Biochemist: A histidine sits on a helix in this site, among nonpolar residues and near a short strand. What protein is it, and what is the binder?

Structural biologist: The target is an Fe/B12 periplasmic-binding domain-containing protein from a Nitrospirota bacterium, and the binder is a nanobody. All structures and outcomes here are computed predictions, not measurements.

Biochemist: The target sequence is: MAKLEQLRVPVFLMSPKTMEDIFGHINTVGRLVGHEKEGRLVVQGLRDRLAEVGRRLTRAKRIRVFYVVNTDPLISIGSASFIHQMVELAGGENIAGRMTMPYPKVSLEEVIRKDPEVIIFPIGTTEGIPEAEQNGWRKWTGLSAVAHNRLYQVQGVLVNRPGPRVVEGIEVLAHLLHPELFSSKESAR

The starting nanobody, numbered sequentially along its chain, is: QVQLQESGGGLVQAGGSLRLSCAASEHIFSNYAMGWFRQAPGKEREFVAAITLSSRSTYYADSVKGRFTISRDNAKRTQYLQMSSLKPEDTAVYYCAASPGLTGLPKESEYYYWGQGTQVTVSS

Predicted starting complex, target first:
């Protein structure tokens, strides 16, 4: 997986819209570099891991998610973004998911009305949201996410690039959204 | 499967120092915030310290602030609690814990992975 990610692939092959596009691109890169069987094994491994996430989430209630791309202006993810698909596959309900553009500007009033149960901040990028701004959301004590202290950081590299690591990103998101389904303990003591 | 394992506890004189270590599985260390709790005999378990996944924010209980320092070593997948100026009231079983949350003052219920605990005894 990491080996195939290090290879340069023509831009038109690396603009996937769906999970199947990502799998198709991995198979194509494998064929182009003479490693077709290895590419198919990588894809099968990714499919198996994704299927396991789906099995654990089968009867889980979907969790309302607000993903913060930027705070001023306030920008989230819409249904055209790949991150939206990842949130959905992880058992989340994107509160901005009815907006069709990939990175819509949202109003604070809309976020409060939708009442997210989880707020997610990507980290590890030069354009990441400062932690002071992340913690600034705690003043909105009426939000379910704030009342239950469900403000989470996620490694930006796992969610910002649609590629082979996308399944790892989905697994991490699923743990954040449904911790009882993926941990050995429901809560501390 | 053991996912968090504390070490470094023991007996120490008041005023002394001790460093606790918590080795974590790759999945937990890479994707979760880390913290320490402690439980003295006959008392409820209490928060001691936490460090965010980014390692840019640390949080401390008032009773240890200025004396204890939490840190992470990514290469060793280990978090540390450096304890200095130890007092007899710091005597407790210390637990390493992991949480998916970005928290300013994490509550025990927000930690989903727990170590077995290591005893720290501070003699007067």
């Amino acid at each position: 997986m990491a080996k195939l990610e290090q290879l340069r692939v023509p831009v038109f092959l690396m603009s996937p819209k769906t999970m199947e596009d990502i799998f198709g691109h991995i198979n194509t890169v494998g064929r182009l570099v003479g490693h077709e069987k290895e590419g198919r094994l990588v894809v099968q491994g990714l499919r198996d891991r994704l299927a396991e996430v789906g099995r654990r989430l089968t009867r889980a209630k979907r969790i309302r998610v607000f993903y913060v791309v930027n705070t001023d202006p306030l920008i989230s993810i819409g249904s055209a973004s790949f991150i939206h698909q990842m949130v959905e596959l992880a058992g989340g309900e994107n509160i901005a998911g009815r907006m069709t553009m990939p990175y819509p500007k949202v109003s604070l009033e809309e976020v409060i009305r939708k009442d997210p149960e989880v707020i997610i901040f990507p980290i590890g990028t030069t354009e990441g949201i400062p932690e002071a701004e992340q913690n600034g959301w705690r003043k909105w004590t009426g939000l379910s996410a704030v009342a239950h202290n469900r403000l989470y950081q996620v490694q930006g590299v796992l969610v910002n690039r649609p590629g082979p690591r996308v399944v790892e990103g989905i697994e991490v998101l699923a743990h954040l959204l449904h911790p009882e389904l993926f941990s050995s303990k429901e809560s501390a003591r | 499967q053991v996912q968090l394992q504390e070490s470094g506890g023991g007996l120490v004189q008041a005023g002394g120092s001790l460093r606790l270590s918590c080795a974590a599985s790759e999945h937990i260390f890479s994707n979760y915030a880390m913290g320490w709790f402690r439980q003295a005999p006959g008392k409820e378990r209490e928060f001691v310290a936490a460090i965010t996944l980014s390692s840019r924010s640390t949080y401390y209980a008032d009773s240890v602030k200025g004396r204890f320092t939490i840190s992470r070593d990514n290469a060793k997948r280990t978090q540390y609690l450096q304890m200095s100026s130890l007092k007899p009231e710091d005597t407790a079983v210390y637990y390493c814990a992991a949480s998916p949350g970005l928290t300013g003052l994490p509550k025990e219920s927000e930690y989903y992975y727990w170590g077995q605990g290591t005893q720290v005894t501070v003699s007067s």

What does the first step, Arg56Tyr/Thr103His in the nanobody's CDR2 and CDR3, do?

Structural biologist: It ranks lower than the start. Arg56 only grazes the target's Glu131, and Thr103 its Arg138 and Asn149. With two rings in their place, the complex cannot be modelled reliably, and those faint contacts don't explain why.

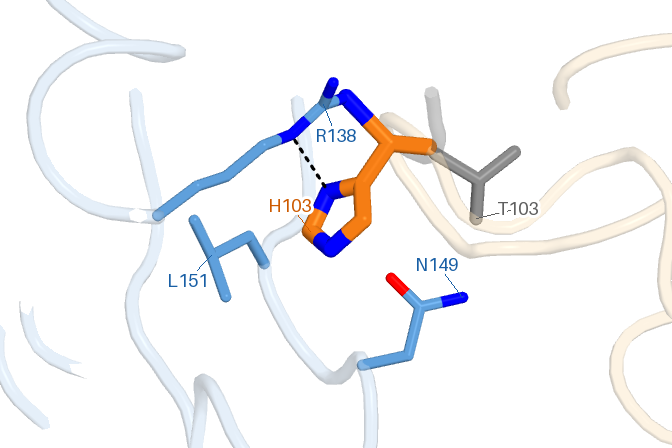
Thr103His near Arg138, Asn149 and Leu151, with the old side chain gray, the new one orange and target residues blue. Throughout, dashed lines are the polar contacts of just the one model drawn; the text follows the consensus of the predictions, so the two can differ.

Biochemist: What about Ser57Tyr, in CDR2?

Structural biologist: Predicted binding is much weaker. Ser57 hydrogen-bonds to the target's Glu131 through both backbone and side chain. Tyrosine holds its hydroxyl much farther out, probably spoiling that arrangement, and no dependable pose emerges.

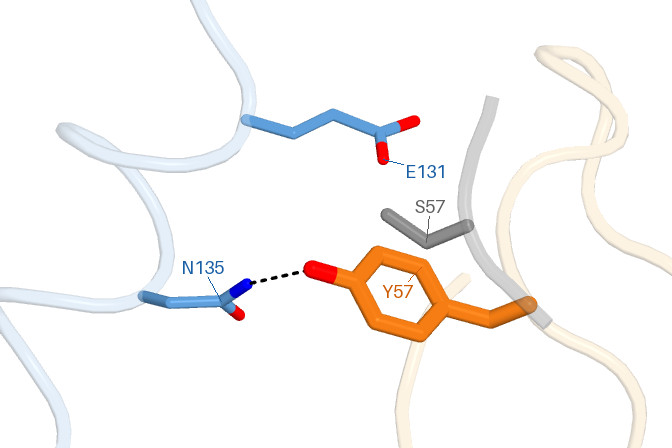
Ser57Tyr beside the target's Glu131 and Asn135.

Biochemist: And Glu110Trp, in CDR3?

Structural biologist: That is predicted to be deleterious. Glu110 hydrogen-bonds to the target's Asn149, and an indole cannot accept that bond as a carboxylate does. The nanobody's placement becomes uncertain.

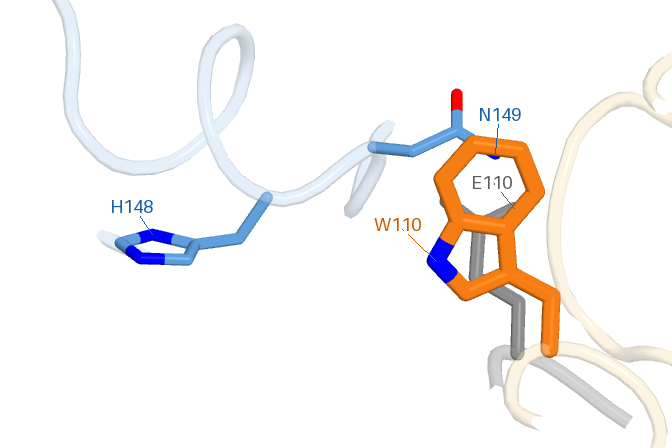
Glu110Trp with the target's His148 and Asn149.

Biochemist: How does Tyr59Leu/Tyr113His fare?

Structural biologist: It ranks lower, so the start remains the working design. Tyr59, in CDR2, brushes the target's Asn135, while Tyr113, in CDR3, lightly touches His175, Phe182 and Ser184. The variant has no trustworthy pose, and neither substitution can be singled out.

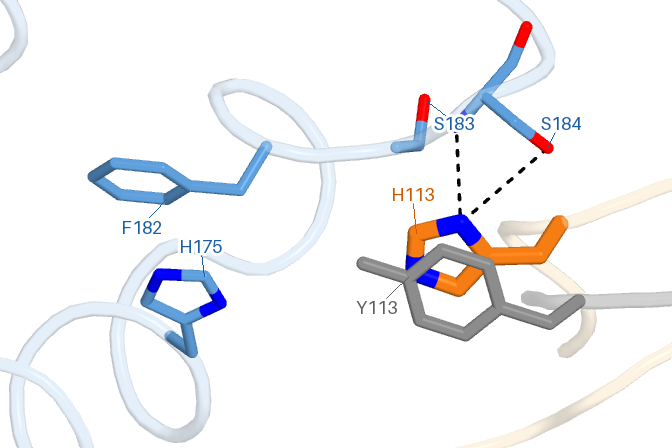
Tyr113His near the target's His175, Phe182, Ser183 and Ser184.

Biochemist: What happens with Tyr32Leu, in CDR1?

Structural biologist: Predicted binding is much stronger, and this becomes the working design. Tyr32 hydrogen-bonds to and packs against the target's His175, whereas Leu32 makes no consistent contact. The nanobody shifts, so its His27 now hydrogen-bonds to Arg49 and Glu171 and rests against Glu168. It gives up hydrogen bonds from Thr52 to Glu131 and Ser54 to Gln153, plus Pro100's packing on Tyr152. I infer that the tyrosine holds it in a less favorable position despite its own good contacts.

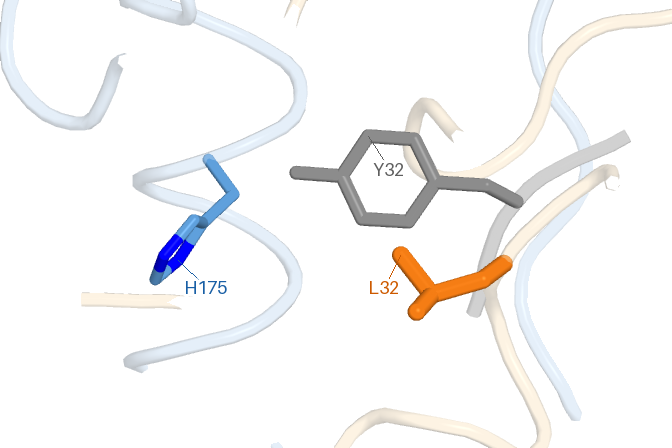
Tyr32Leu beside the target's His175.

Biochemist: With Leu32 in place, what does Gly101Leu do in CDR3?

Structural biologist: It ranks far lower. Gly101 forms a backbone-to-backbone hydrogen bond with Gln153 on the target's strand. Such a close approach may leave little room for a side chain, and the leucine variant finds no reliable pose.

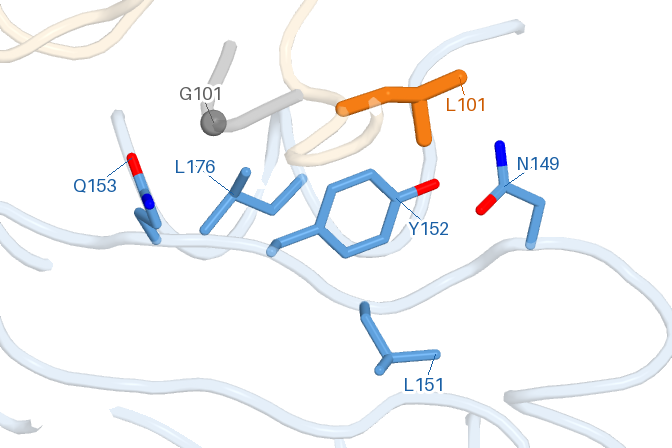
Gly101Leu, laid onto the earlier pose, near the target's Leu151, Tyr152, Gln153 and Leu176.

Biochemist: What about Tyr112Gly/Tyr113Ser, at the end of that loop?

Structural biologist: The pair is predicted to be strongly deleterious. Tyr112 lies against the target's Pro179, and Tyr113 now packs against His175, Phe182 and Ser183. Glycine and serine offer little surface in place of those rings, which plausibly explains why the pose becomes unclear.

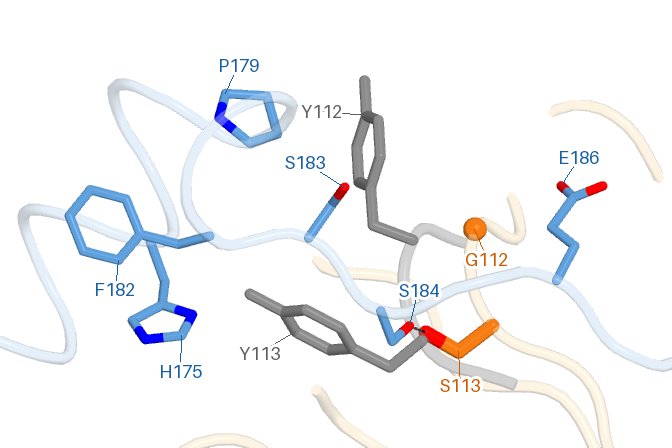
Tyr112Gly/Tyr113Ser with the target's His175, Pro179, Phe182 and Ser183.

Biochemist: And Leu53Tyr/Tyr113Ser?

Structural biologist: Predicted binding is far weaker, with no credible pose. Leu53, in CDR2, sits against the target's Ile123 and Gln153, where tyrosine may be too large. But Tyr113 loses its ring too, so the cause is ambiguous.

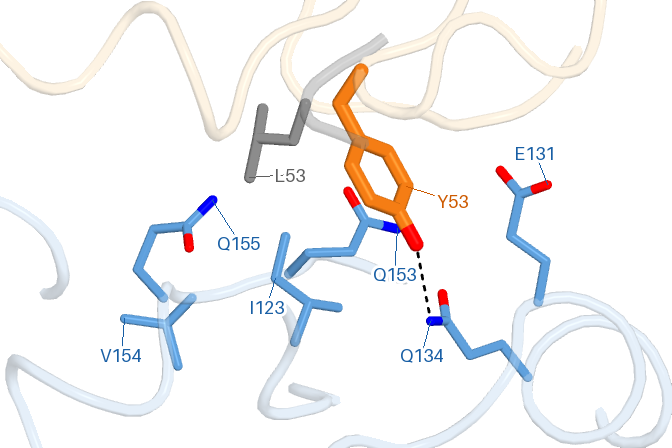
Leu53Tyr near the target's Ile123, Glu131 and Gln153.

Biochemist: How does Ser54Arg/Gly101Trp do?

Structural biologist: It ranks much lower, and its placement is unresolved. Ser54, in CDR2, hydrogen-bonds to the target's Glu131, with which arginine could in principle pair. Tryptophan, however, brings great bulk to the backbone contact with Gln153. Crowding would fit the Gly101Leu result, though arginine may contribute.

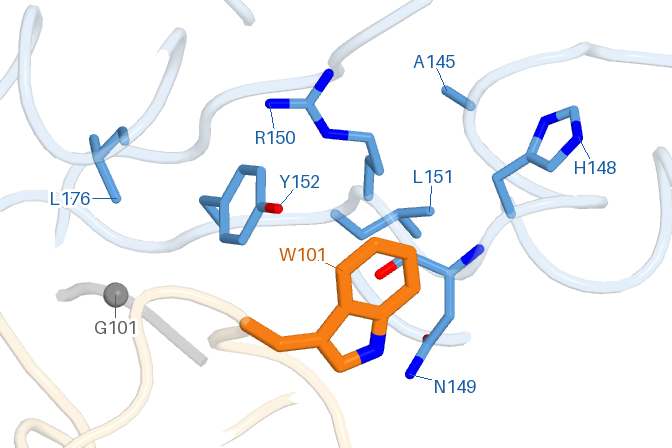
Gly101Trp, laid onto the earlier pose, near the target's Asn149, Leu151, Tyr152 and Leu176.

Biochemist: What comes of Ser57Asn/Tyr113Arg?

Structural biologist: Much weaker predicted binding, without a convincing pose. Ser57 only skims the target's Glu131 in the working design, so I suspect position 113 more. Flexible, charged arginine is probably a poor substitute for a ring against His175 and Phe182.

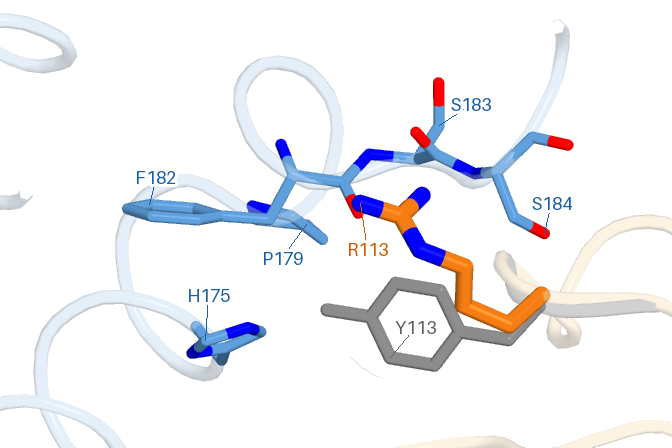
Tyr113Arg, laid onto the earlier pose, with the target's His175, Pro179 and Phe182.

Biochemist: And Thr103Pro/Tyr113Glu?

Structural biologist: That is predicted to be highly deleterious. Thr103 now hydrogen-bonds to the target's Arg138 and the backbone of Leu151, and packs against Tyr152 and Gln153. Proline removes the hydroxyl and constrains the loop, while glutamate replaces the ring beside Phe182. Either could account for the lack of a settled pose.

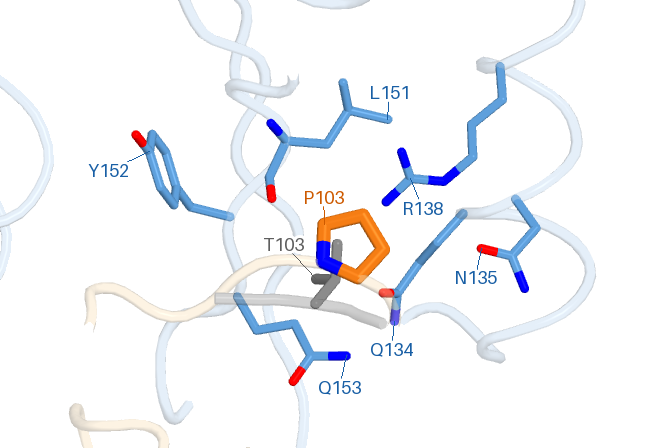
Thr103Pro, laid onto the earlier pose, near the target's Arg138, Leu151, Tyr152 and Gln153.

Biochemist: What does Ser54Asp/Leu102Gly do?

Structural biologist: It ranks higher, and both substitutions enter the working design. Asp54 packs against the target's Ile123, replacing serine's hydrogen bond to Glu131. Leu102 packs on Tyr152, which glycine hardly reaches. The nanobody's Gln1 gains contact with Ser184, while His27 loses its packing on Glu168. These contacts don't readily explain the gain; a more flexible CDR3 is one possibility.

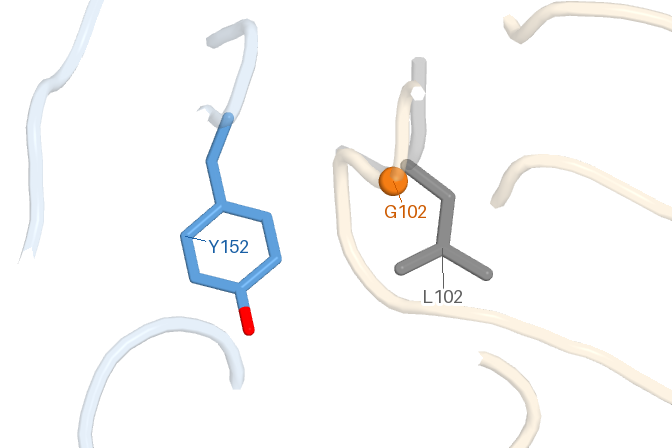
Leu102Gly beside the target's Tyr152.

Biochemist: What about His27Arg/Pro100Ile, in CDR1 and CDR3?

Structural biologist: Predicted binding is much weaker. His27 touches the target's Arg49, Glu168 and Glu171 only lightly at this stage. Arg27 forms a salt bridge with Glu171 but also presses against the like-charged Arg49. Ile100 keeps proline's contacts with His175 and Leu176 and adds Val172, while Gln1 leaves Ser184. Repulsion, or the loss of proline's rigidity, may outweigh the added contacts.

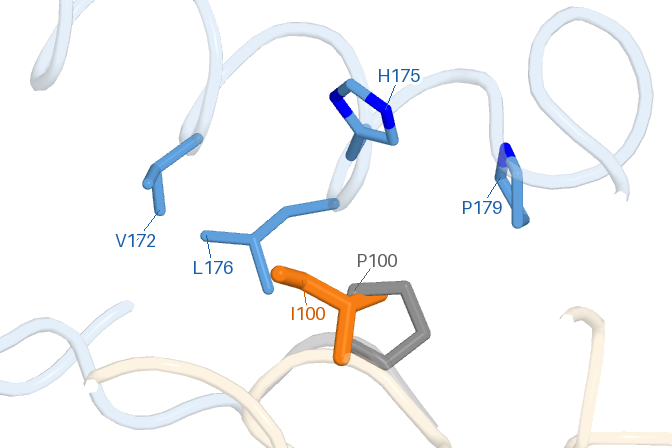
Pro100Ile with the target's Val172, His175, Leu176 and Pro179.

Biochemist: And Gly102Ser/Thr103Ile?

Structural biologist: It is predicted to be beneficial, and both substitutions are carried forward. Ser102 stays marginal, brushing the target's Tyr152 and Gln153. Ile103 gives up threonine's hydrogen bonds to Arg138 and Leu151, but packs against Phe121, Glu131, Leu151, Tyr152 and Gln153. His27 regains Glu168, while Gln1 loses Ser184 and Pro100 loses Leu176. Filling that partly hydrophobic patch is the likeliest explanation, though isoleucine is not tested alone.

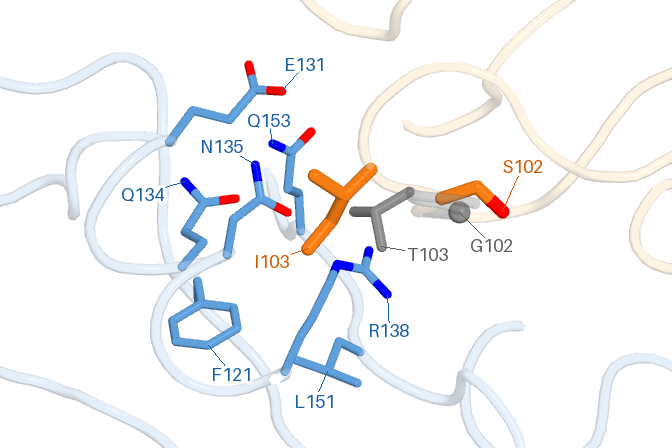
Gly102Ser/Thr103Ile near the target's Phe121, Glu131, Leu151 and Gln153.

Biochemist: How does Ser30Arg/Gly101Ser fare?

Structural biologist: It ranks far lower. Ser30, in CDR1, hydrogen-bonds through its backbone to the target's Gln155. Arg30 instead makes a salt bridge with Glu168, but comes close to the positive Arg165. Ser101 keeps the backbone bond to Gln153 and adds another. Nearby packing rearranges: Leu53 moves from Gln153 to Gln155, Pro100 from His175 to Tyr152 and Pro179, and Ile103 leaves Glu131. Repulsion or this displacement could be responsible.

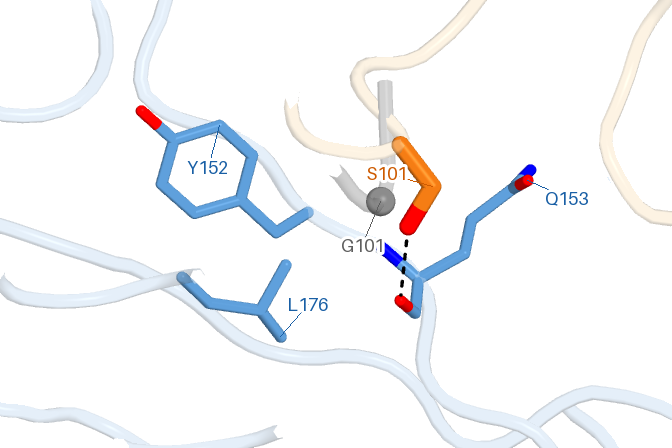
Gly101Ser with the target's Tyr152, Gln153 and Leu176.

Biochemist: What about Ile28Leu/Gly101Glu?

Structural biologist: Predicted binding is far weaker. Leu28, in CDR1, keeps isoleucine's packing on the target's Val172 and His175 and adds Glu171. Glu101 retains the backbone bond and leans against Gln153. Ser102 and Pro100 gain packing on Tyr152, and Ile103's backbone bonds to Arg138. Yet Ser30 loses Gln155, Leu53 loses Gln153 and Pro100 loses His175, as in the previous step. That suggests a side chain at 101 disturbs its neighbors even when the backbone bond survives.

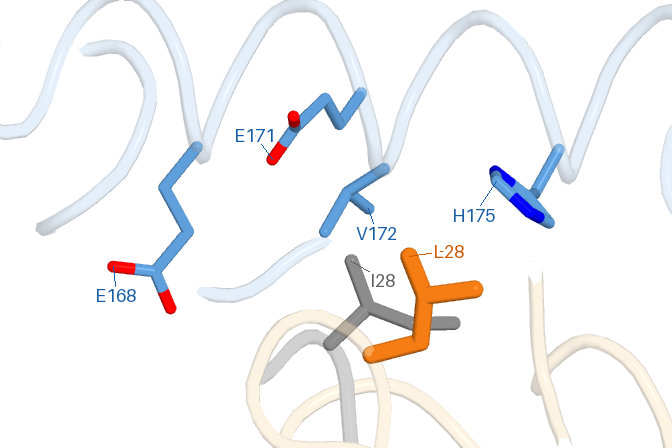
Ile28Leu near the target's Glu168, Glu171, Val172 and His175.

Biochemist: And Asn31Lys, in CDR1?

Structural biologist: It is predicted to be strongly deleterious. Asn31 hydrogen-bonds to the backbone of the target's Gln153 and Gln155 while packing against Val154 and Val172. A short amide can both donate and accept hydrogen bonds there. Lysine is longer and only donates, which may be why no reliable pose remains.

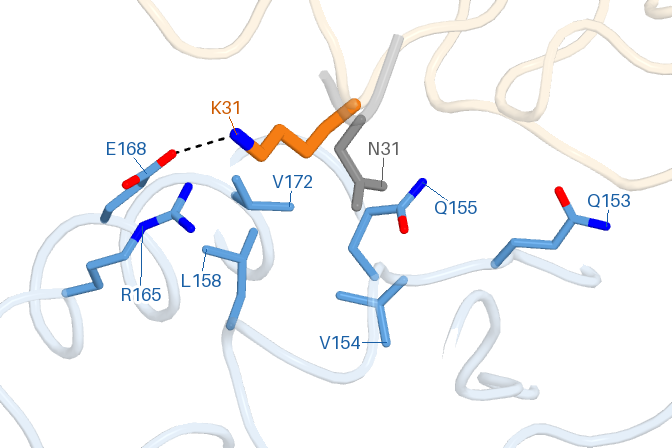
Asn31Lys with the target's Gln153, Val154, Gln155 and Val172.

Biochemist: Which design is best overall?

Structural biologist: The one carrying Tyr32Leu/Ser54Asp/Leu102Ser/Thr103Ile. It ranks far above the start, and its interface is predicted with confidence.

Its sequence is: QVQLQESGGGLVQAGGSLRLSCAASEHIFSNLAMGWFRQAPGKEREFVAAITLDSRSTYYADSVKGRFTISRDNAKRTQYLQMSSLKPEDTAVYYCAASPGSIGLPKESEYYYWGQGTQVTVSS

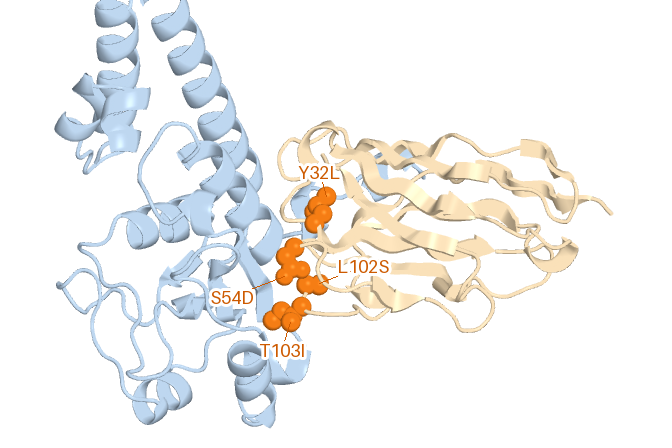
The final complex, with the target pale blue, the binder pale orange and side chains that differ from the start as orange spheres.

Biochemist: So what does this target want from a binder?

Structural biologist: The predictions favor a close fit along the target's strand from Leu151 to Gln155. On the nanobody, that means a short amide at 31, glycine at 101 and a backbone hydrogen bond from Ser30. Aliphatic side chains flank these, with Leu53 against Ile123 and Ile103 against Phe121 and Leu151, while Glu110 supplies a hydrogen-bond acceptor for Asn149.

Around the target's His175, the favored design uses nonpolar Ile28 and Pro100 and aromatic Tyr113, with Tyr112 on Pro179 and Val2 pairing backbones with Phe182. His27 bridges the oppositely charged Arg49 and Glu171. Leucine is favored over tyrosine at 32, and a small residue suffices at 102.

The predictions argue against any tested side chain at 101, lysine at 31, tryptophan at 110 and, in the starting pose, tyrosine at 57. Replacing Tyr113, or placing arginine at 27 or 30 near the target's own arginines, also looks unfavorable, although that evidence comes only from paired substitutions.